The target was a glutathione peroxidase from a land plant, a member of an enzyme family that reduces peroxides.

Target sequence: MASHSNQPQSIHEFTVKDAKGNDVNLSTYKGKVLLIVNVASQCGLTNSNYTELTQLYEKYKNQGLEILAFPCNQFGSQEPGTNEEIQEFVCTRFKAEYPVFDKVEVNGDNAAPIYKYMKSVKGGLFGDNIKWNFSKFLVNKEGEVVDRYAPTTSPLSIEKDIKKLLEKA

The binder was an antibody Fv, with residues numbered sequentially along each chain.

Starting design: VH: EVQLVESGGGLVQPGGSLRLSCAASGFTIKGYYMHWVRQAPGKGLEWVASIYPYDGYTSYADSVKGRFTISADTSKNTAYLQMNSLRAEDTAVYYCARWIPLGLDYWGQGTLVTVSS VL: DIQMTQSPSSLSASVGDRVTITCRASQSIDDELAWYQQKPGKAPKLLIYSASKLQSGVPSRFSGSRSGTDFTLTISSLQPEDFATYYCQQDYSDVWTFGQGTKVEIK

This is the structural model for those sequences.
Amino acid sequence: MASHSNQPQSIHEFTVKDAKGNDVNLSTYKGKVLLIVNVASQCGLTNSNYTELTQLYEKYKNQGLEILAFPCNQFGSQEPGTNEEIQEFVCTRFKAEYPVFDKVEVNGDNAAPIYKYMKSVKGGLFGDNIKWNFSKFLVNKEGEVVDRYAPTTSPLSIEKDIKKLLEKA
Amino acid sequence: EVQLVESGGGLVQPGGSLRLSCAASGFTIKGYYMHWVRQAPGKGLEWVASIYPYDGYTSYADSVKGRFTISADTSKNTAYLQMNSLRAEDTAVYYCARWIPLGLDYWGQGTLVTVSS
Amino acid sequence: DIQMTQSPSSLSASVGDRVTITCRASQSIDDELAWYQQKPGKAPKLLIYSASKLQSGVPSRFSGSRSGTDFTLTISSLQPEDFATYYCQQDYSDVWTFGQGTKVEIK
């Protein structure tokens, strides 16, 4: 009867740290569509991604979209700042109102448990590793990881997939 | 002024071994995917292997799996290709290249490996 | 592995001609395709990334496009320095396959 209780089946089973180090249980996002993105402040993709993420968030936040941003310094050392500096940068430059969490690793032995999980569910042709800043995972209202997108996939190009998930009961 | 300089090529007999080096300057390889790409005489480009030196994640073309090992020493800012059980069809110019999501933006000039009796 | 089938394998053209080279992926790779130019005795040079975006310093006569799994490199008016071999490469997967190449020769 308890043959699989040790395996995660949903994003909602994870706890992450916010920028101040406080625990955030992702079960608080039940019923929301999530776009989960590893981010960096000093990447050539930074301006376009944050601009479009903010546009998506403003358009769909009241319809149940949430964007979960995880700063990561693993690619080109392009996120060297403190959580406070990152928050200031994102809020000031891009008016981001979606959560930006504690800086994490996304690859290797010290990768955040949520990233180990998402990669295990949506590896496929991408392989086991996150390739660069601004890789994206799409999560449905039930907490299932339904899609994964390359760094160069623009946030606005994901809009159609987000709408489909938001329109489901 | 990103530069990649390959070395270690030469003449080797079938079944032999050779280690190639790719010394990088102008950036730190730890945070970038590094690649080996080869080109047999008169032939096209063939991707060989990649490594992400930050965590040691590697991938290989089927043609070289089990025989070649890509590695990196971040303290020396250098990637390596250990080539074992070499065959005549491994004869090629071997390029080192850096990947960013825009593609392989910097390449070395290549080092020639000749596998011949 | 994702196979990249490039055509033609070679073509002859004159200066000023419009040249079109195609690359077909064996499955969907979104826009994760790059085009490279290689001249004899030289390392390849990145021309186009993300299927259609021009690398810095590359002349505007080069362009790229995608329709489904078919990708096209176009040279709108061939110049003497464009006689070279052109390669596509997918960077969607972690097995980073190249097409076979297209040699563009002077007619």
């Amino acid at each position: 009867m308890a043959s699989h209780s040790n395996q995660p089946q949903s994003i909602h089973e994870f706890t992450v740290k916010d920028a101040k180090g406080n625990d955030v249980n992702l079960s608080t996002y039940k019923g929301k569509v999530l776009l989960i993105v590893n981010v960096a402040s000093q990447c050539g993709l930074t301006n376009s991604n944050y601009t479009e993420l903010t546009q998506l968030y403003e358009k769909y936040k009241n319809q149940g979209l949430e964007i979960l941003a995880f700063p990561c310094n693993q690619f080109g050392s392009q996120e060297p700042g403190t959580n406070e500096e990152i928050q200031e940068f994102v809020c000031t430059r891009f008016k981001a109102e979606y959560p930006v969490f504690d800086k994490v690793e996304v690859n290797g032995d010290n990768a955040a448990p949520i990233y180990k999980y998402m990669k295990s569910v949506k590896g496929g042709l991408f392989g086991d590793n996150i390739k660069w800043n601004f890789s994206k995972f799409l999560v449905n209202k039930e907490g299932e990881v339904v899609d994964r997108y390359a760094p160069t996939t623009s946030p606005l190009s994901i809009e159609k997939d987000i709408k489909k998930l938001l329109e489901k009961a | 002024e990103v530069q990649l300089v390959e070395s270690g090529g030469g003449l080797v007999q079938p079944g032999g071994s050779l280690r190639l080096s790719c010394a990088a300057s102008g950036f730190t390889i730890k945070g970038y995917y590094m690649h080996w790409v080869r080109q047999a005489p008169g032939k096209g480009l063939e991707w060989v292997a990649s490594i992400y030196p930050y965590d040691g994640y590697t991938s290989y073309a089927d043609s070289v799996k089990g025989r070649f090992t890509i590695s990196a020493d971040t303290s020396k800012n250098t990637a390596y290709l250990q080539m074992n059980s070499l065959r005549a069809e491994d004869t090629a110019v071997y390029y080192c290249a850096r990947w960013i999501p825009l593609g392989l933006d910097y390449w070395g000039q290549g080092t020639l490996v000749t596998v011949s009796s | 592995d994702i196979q990249m089938t490039q055509s033609p394998s070679s073509l002859s053209a004159s200066v000023g001609d419009r040249v079109t080279i195609t690359c077909r992926a064996s499955q969907s790779i979104d826009d994760e395709l790059a085009w490279y130019q290689q001249k004899p005795g030289k390392a390849p040079k990145l021309l186009i990334y993300s299927a259609s975006k021009l690398q810095s310093g590359v002349p505007s006569r080069f362009s790229g496009s995608r329709s489904g799994t078919d990708f096209t490199l176009t040279i709108s008016s061939l110049q003497p320095e464009d006689f070279a071999t052109y390669y596509c490469q997918q960077d969607y997967s972690d097995v980073w396959t190249f097409g076979q190449g297209t040699k563009v020769e002077i007619k």

The site consisted mostly of loops. The antibody's heavy-chain CDRs met the target around Gln74 to Gly76, Glu105 to Gly108 and Asp128 to Trp132, while its light-chain CDRs lay against target Leu125 to Gly127, Lys131, Ala150 and Thr152. All structures and effects on binding were computed, not measured. Each step was compared with the reference, the best design up to that point.

The first step, heavy-chain p.Tyr57Gln, was predicted to diminish binding sharply. In CDR-H2, the tyrosine had hydrogen-bonded to the backbone of target Asp128 and rested against Asn129. Glutamine can also form hydrogen bonds, but is shorter and lacks a rigid ring. The complex could not be modelled reliably, so the value of that reach and shape remained an inference.

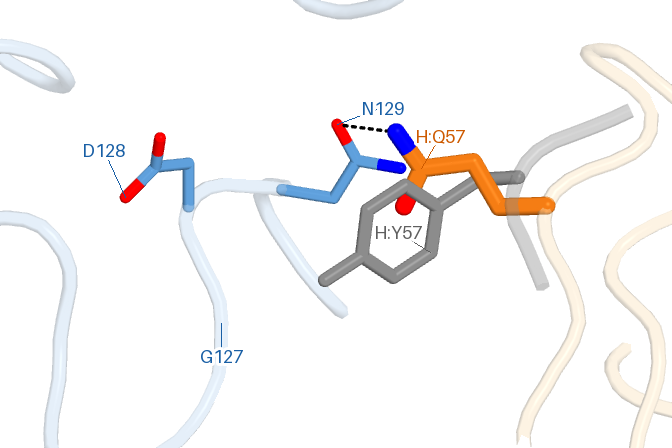
Heavy-chain p.Tyr57Gln is shown by target Asp128 and Asn129, with the old side chain gray, the new one orange and target residues blue. In every panel, a dashed line is a polar contact in that particular model; the text follows the consensus of the predictions, so the two can differ.

Light-chain p.Tyr92His, in CDR-L3, was predicted to diminish binding. Histidine kept the backbone hydrogen bond to target Lys131 but gave up tyrosine's packing against Leu125 and Phe126. Light-chain Gln27 also left target Leu125, and light-chain Glu32 lost its bond to target Thr152. The smaller, more polar ring probably covered the hydrophobic patch less well.

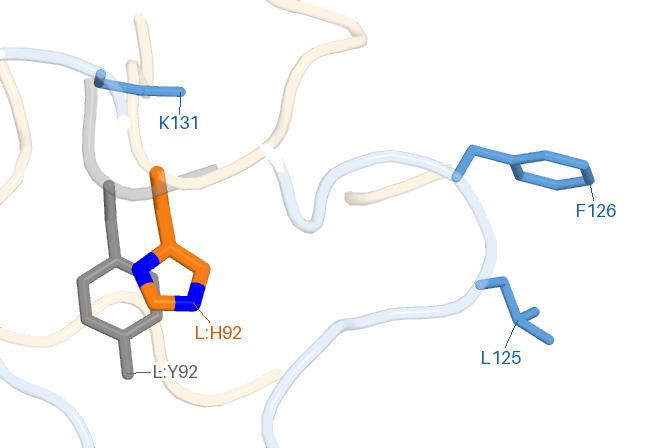
Light-chain p.Tyr92His is shown with target Leu125, Phe126 and Lys131.

With heavy-chain p.Asp55Tyr, predicted binding diminished. The aspartate had hydrogen-bonded to target Asn129 and the backbone of Gly108, whereas tyrosine bonded to and leaned on Asn107. Neighbouring heavy-chain Tyr54 lost its bond to target Glu105, and light-chain Asp94 left target Gly127. A short polar group seemed to suit this spot better than a bulky ring.

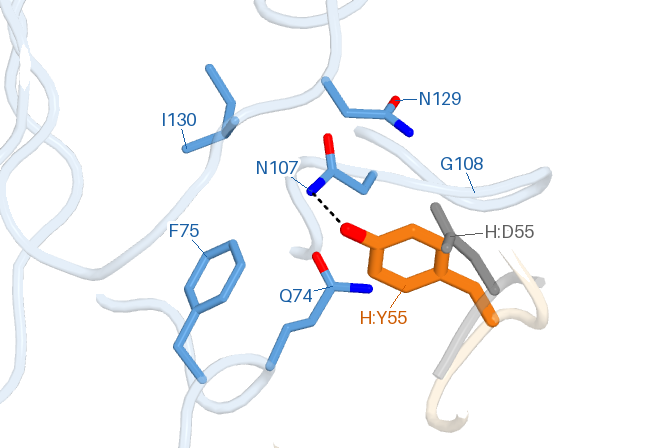
Heavy-chain p.Asp55Tyr is shown with target Asn107, Gly108 and Asn129.

Heavy-chain p.Tyr52Arg was predicted to diminish binding greatly. This CDR-H2 tyrosine had lain against target Phe75 and hydrogen-bonded to the backbone of Gln74. No dependable arrangement emerged with arginine, whose flexible, charged side chain may have been a poor partner for the phenyl ring.

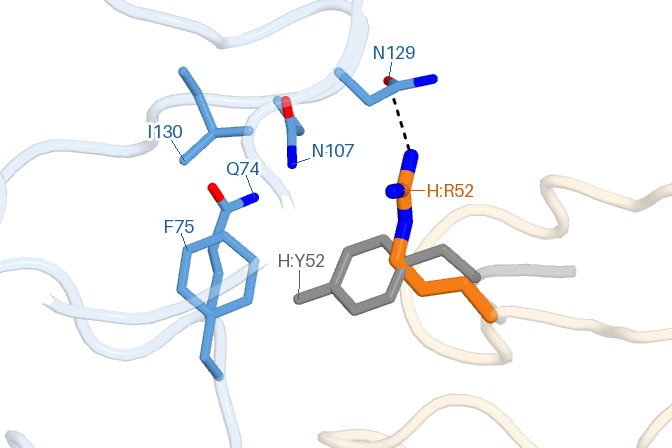
Heavy-chain p.Tyr52Arg is shown with target Gln74 and Phe75.

The next step, heavy-chain p.Tyr52Asn + p.Trp99Phe, was predicted to diminish binding severely. Asparagine only grazed target Phe75 and Asn107, and the phenylalanine in CDR-H3 failed to maintain tryptophan's contact with target Lys131. Light-chain Ser93 and Trp96 also lost interactions with that lysine. Both changes shrank an aromatic side chain, and their effects could not be separated.

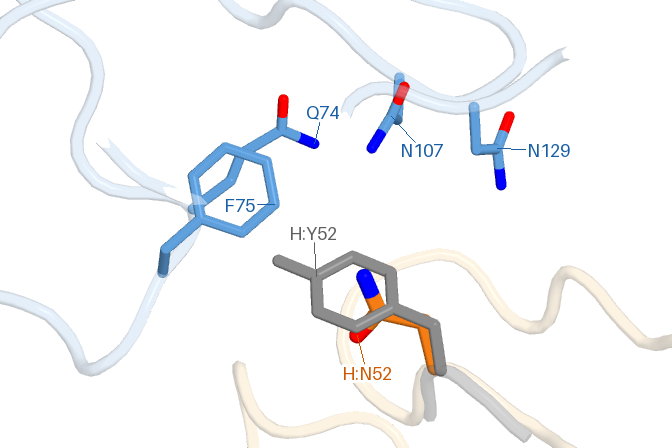
Heavy-chain p.Tyr52Asn is shown with target Gln74, Phe75 and Asn107.

Light-chain p.Trp96Met was predicted to boost binding. The CDR-L3 tryptophan had touched target Lys131, while methionine made no lasting target contact. Light-chain Tyr92 and Ser93 lost their backbone bonds to that lysine and light-chain Gln27 left target Leu125, but Ser93 gained a hydrogen bond to the Leu125 backbone. The slimmer side chain may have let the loop resettle, although the contacts did not clearly explain the gain. This design became the reference.

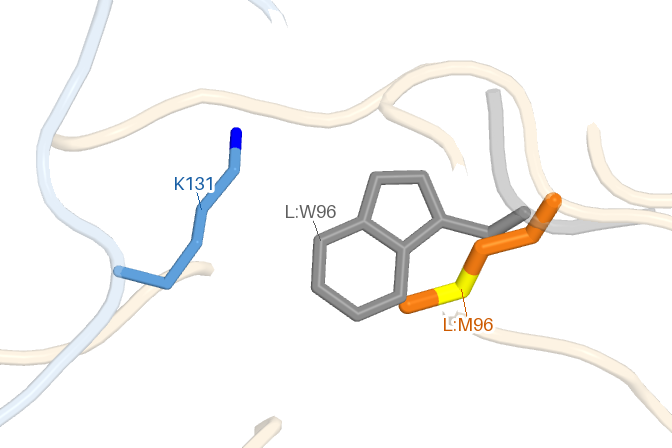
Light-chain p.Trp96Met is shown with target Lys131.

A predicted boost in binding followed heavy-chain p.Tyr52Phe. Removing the hydroxyl ended the hydrogen bond to the backbone of target Gln74, but the ring now packed against Gln74 as well as Phe75. The aromatic surface, rather than the hydroxyl, appeared to be what this position needed. The change joined light-chain Met96 in the reference.

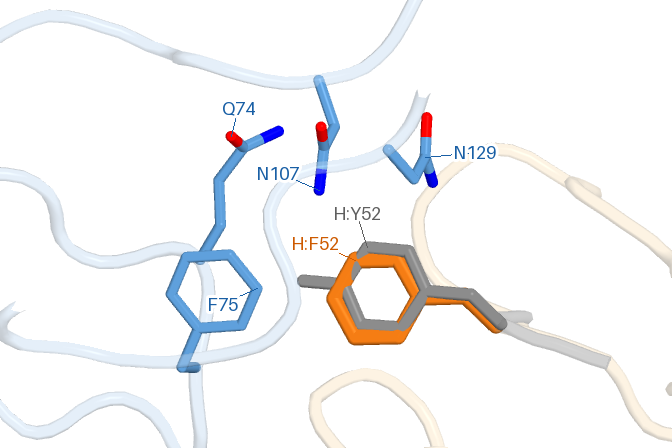
Heavy-chain p.Tyr52Phe is shown with target Gln74 and Phe75.

Heavy-chain p.Leu102Pro left predicted binding essentially unchanged. Neither residue at this CDR-H3 position held on to the target, which may explain why proline was tolerated, even though light-chain Glu32 lost its bond to target Thr152. The change was not kept.

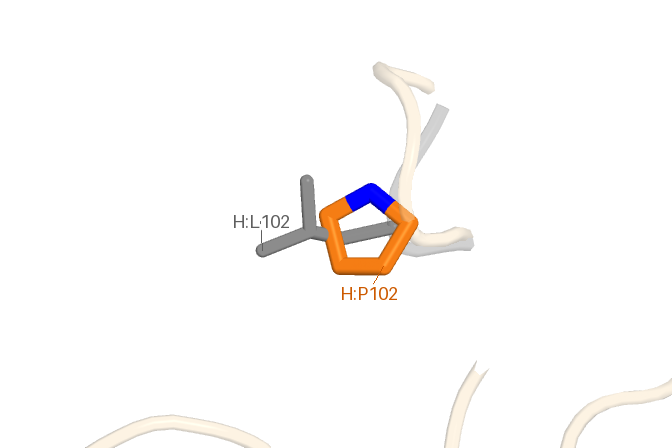
Heavy-chain p.Leu102Pro is shown, with no target residue near enough to draw.

For heavy-chain p.Ile100Glu, predicted binding stayed about level. Glutamate lay against target Trp132 as isoleucine had, perhaps using its methylene groups while leaving the charge exposed. The reference retained isoleucine.

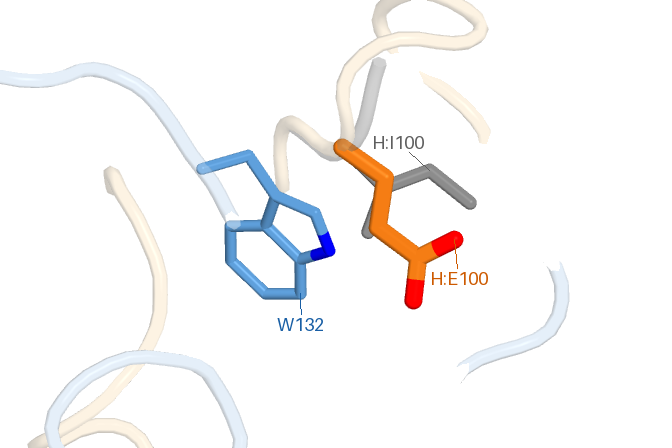
Heavy-chain p.Ile100Glu is shown with target Trp132.

Heavy-chain p.Tyr33Phe, in CDR-H1, was predicted to diminish binding drastically. The ring still met target Lys131, but the hydrogen bond to the backbone of Ile130 disappeared, as did the backbone bond between light-chain Asp94 and target Leu125. The substitution that had helped at heavy-chain position 52 was costly here, probably because this hydroxyl anchored the target loop.

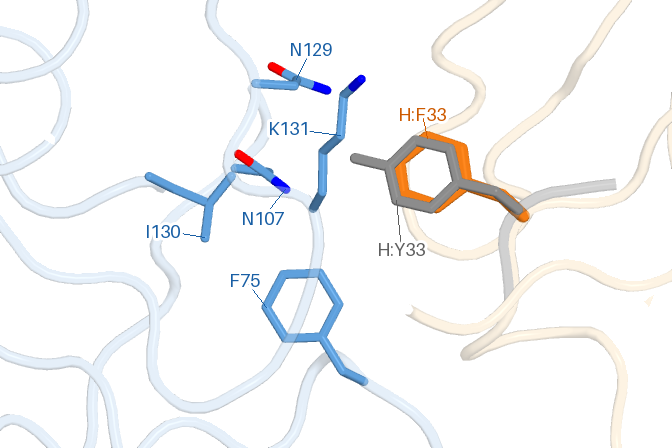
Heavy-chain p.Tyr33Phe is shown with target Ile130 and Lys131.

Predicted binding diminished steeply with heavy-chain p.Phe52Asn + p.Pro101Tyr. Asparagine abandoned the packing on target Gln74 and Phe75 and merely brushed Asn107 and Asn129. Proline had sat against target Trp132 and Pro151, while its replacement reached Leu45, Trp132 and Thr152. Heavy-chain Asp55 also lost its bond to target Asn129. Losing the ring at position 52 was a plausible cause, but the new tyrosine could have contributed.

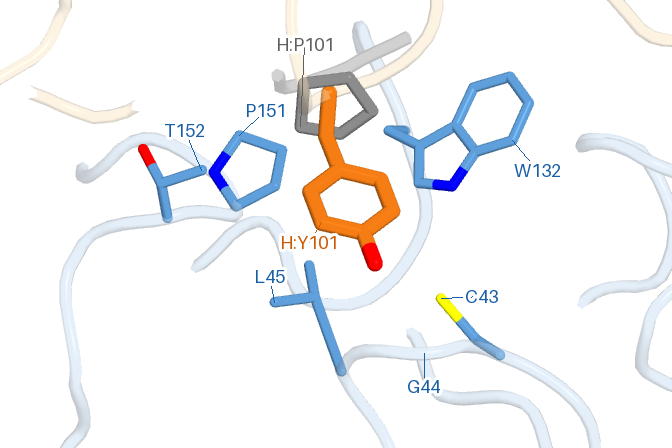
Heavy-chain p.Pro101Tyr is shown with target Leu45, Trp132, Pro151 and Thr152.

Heavy-chain p.Tyr32Asp was predicted to diminish binding strongly. The CDR-H1 tyrosine had packed against target Gly76 and Trp132, which the short, charged aspartate hardly reached. The surroundings shifted too: heavy-chain Tyr33 moved from target Lys131 to Phe126, and light-chain Glu32 traded its bond with target Thr152 for a salt bridge to Lys131. These new contacts apparently could not replace the aromatic cover.

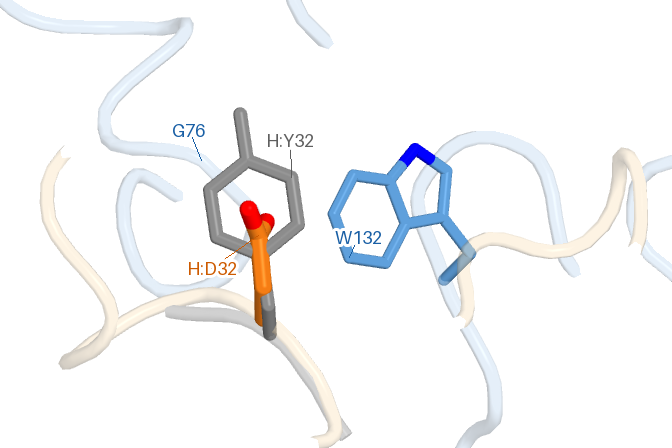
Heavy-chain p.Tyr32Asp is shown with target Gly76 and Trp132.

Heavy-chain p.Tyr32Met + p.Phe52Asp was predicted to diminish binding by a wide margin. The step removed the ring against target Gly76 and Trp132 together with the ring against Gln74 and Phe75. The resulting placement was too uncertain to assign contacts, and neither change could be blamed individually.

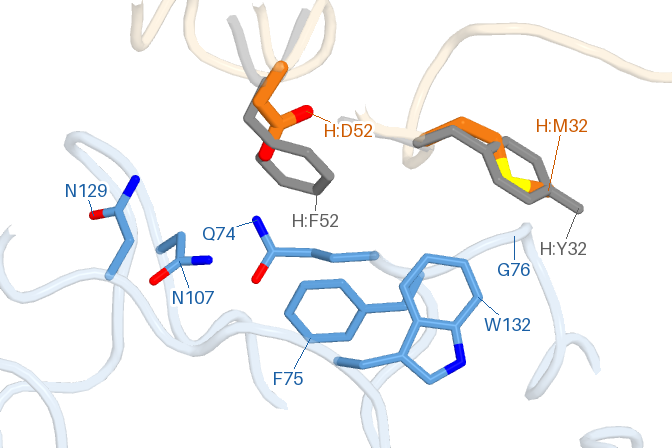
Heavy-chain p.Tyr32Met + p.Phe52Asp is shown with target Gln74, Phe75, Gly76 and Trp132.

Heavy-chain p.Phe52Tyr + light-chain p.Ser93Thr diminished predicted binding. Tyrosine recovered its bond to the backbone of target Gln74. Threonine still touched target Leu125, but exchanged serine's bond to that residue for a backbone bond to Lys131. Heavy-chain Trp99 gained contact with target Trp132, while light-chain Asp94 lost its backbone bond to target Leu125. The result agreed with the earlier preference for phenylalanine, leaving threonine's share unknown.

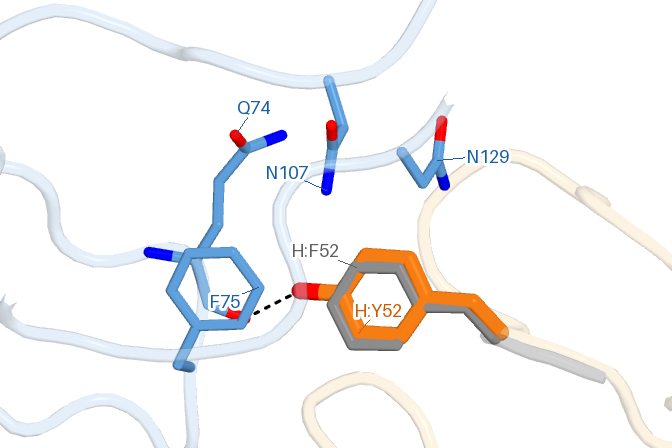
Heavy-chain p.Phe52Tyr is shown with target Gln74 and Phe75.

Light-chain p.Ser93Gly made little difference to predicted binding and was not adopted. Glycine gave up serine's packing and hydrogen bond with target Leu125, and light-chain Tyr92 and Asp94 also lost interactions there. A backbone bond from the glycine to target Lys131 may have compensated.

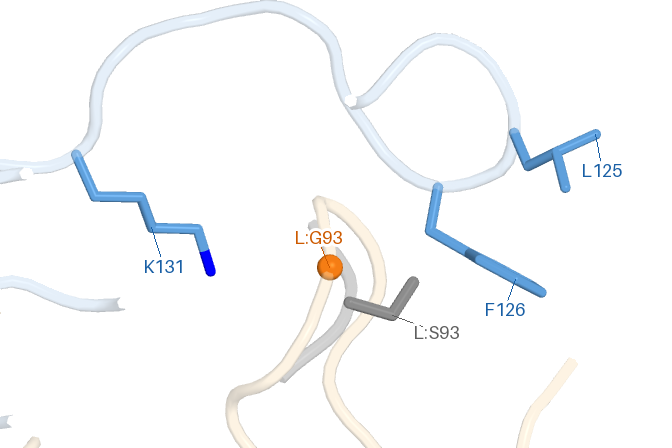
Light-chain p.Ser93Gly is shown with target Leu125, Phe126 and Lys131.

With light-chain p.Ser93Phe, binding was predicted to remain much the same, so the reference stood. Phenylalanine packed against target Leu125 without serine's hydrogen bond. Tolerance of both glycine and a large ring suggested that this position placed few demands on its side chain.

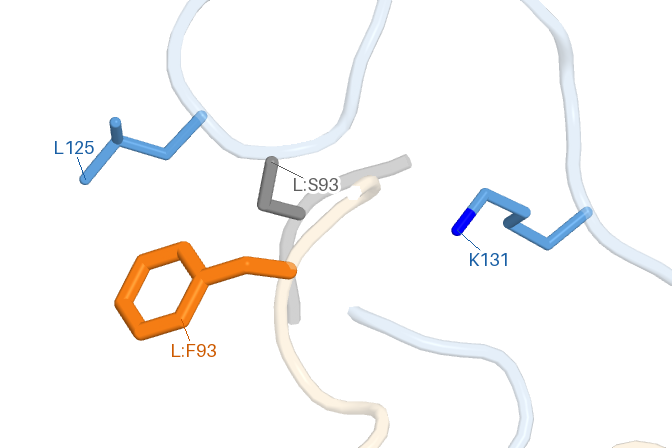
Light-chain p.Ser93Phe is shown with target Leu125 and Lys131.

Heavy-chain p.Leu104Phe + light-chain p.Ser93Ala was predicted to boost binding. Alanine kept the packing on target Leu125 without the hydrogen bond, and light-chain Asp94 gained contact with target Phe126. Like the leucine before it, the CDR-H3 phenylalanine had no persistent target contact, so any effect was presumably indirect. Neither change was tested alone, and both entered the reference.

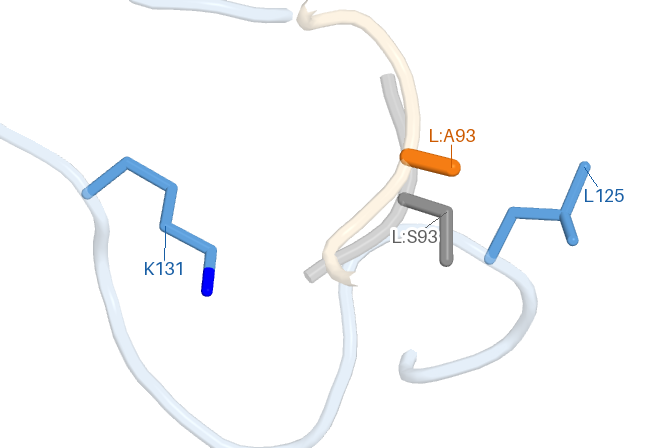
Light-chain p.Ser93Ala is shown with target Leu125 and Lys131.

That design was the best overall. It carried heavy-chain p.Tyr52Phe + p.Leu104Phe and light-chain p.Ser93Ala + p.Trp96Met, which together were predicted to boost binding greatly over the start, with a confidently modelled interface.

Final design: VH: EVQLVESGGGLVQPGGSLRLSCAASGFTIKGYYMHWVRQAPGKGLEWVASIFPYDGYTSYADSVKGRFTISADTSKNTAYLQMNSLRAEDTAVYYCARWIPLGFDYWGQGTLVTVSS VL: DIQMTQSPSSLSASVGDRVTITCRASQSIDDELAWYQQKPGKAPKLLIYSASKLQSGVPSRFSGSRSGTDFTLTISSLQPEDFATYYCQQDYADVMTFGQGTKVEIK

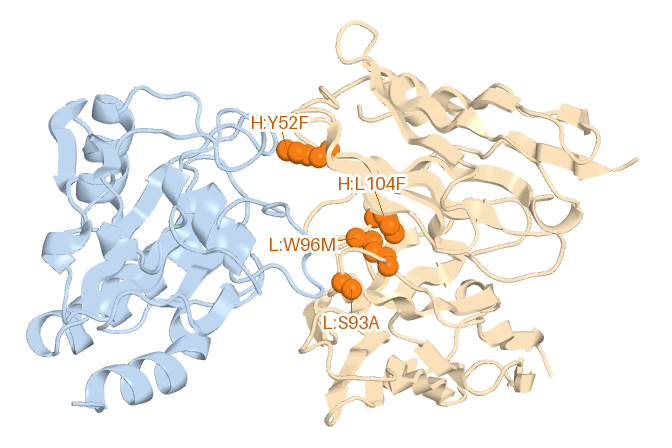
The whole final complex is shown, with the target pale blue, the binder pale orange and side chains that differ from the start as orange spheres.

For this target, the predictions favored a set of aromatic heavy-chain residues: Tyr32 against target Gly76 and Trp132, Phe52 against target Gln74 and Phe75, and Tyr33 and Tyr57, whose hydroxyls could reach the target backbone at Ile130 and Asp128. They preferred the short, polar heavy-chain Asp55 beside target Gly108 and Asn129, and the light-chain Tyr92 ring over target Leu125. At light-chain position 96, methionine was favored over tryptophan. In the final model, light-chain Asp94 also bonded to the backbone of target Leu125 and formed a salt bridge with Lys131, although it was never varied.

Heavy-chain positions 100 and 102 and light-chain position 93 tolerated the single changes tried. The predictions argued against replacing the rings at heavy-chain positions 32, 52 and 57 or light-chain position 92 with polar or charged residues, putting a bulky ring at heavy-chain position 55, or removing the hydroxyl of heavy-chain Tyr33.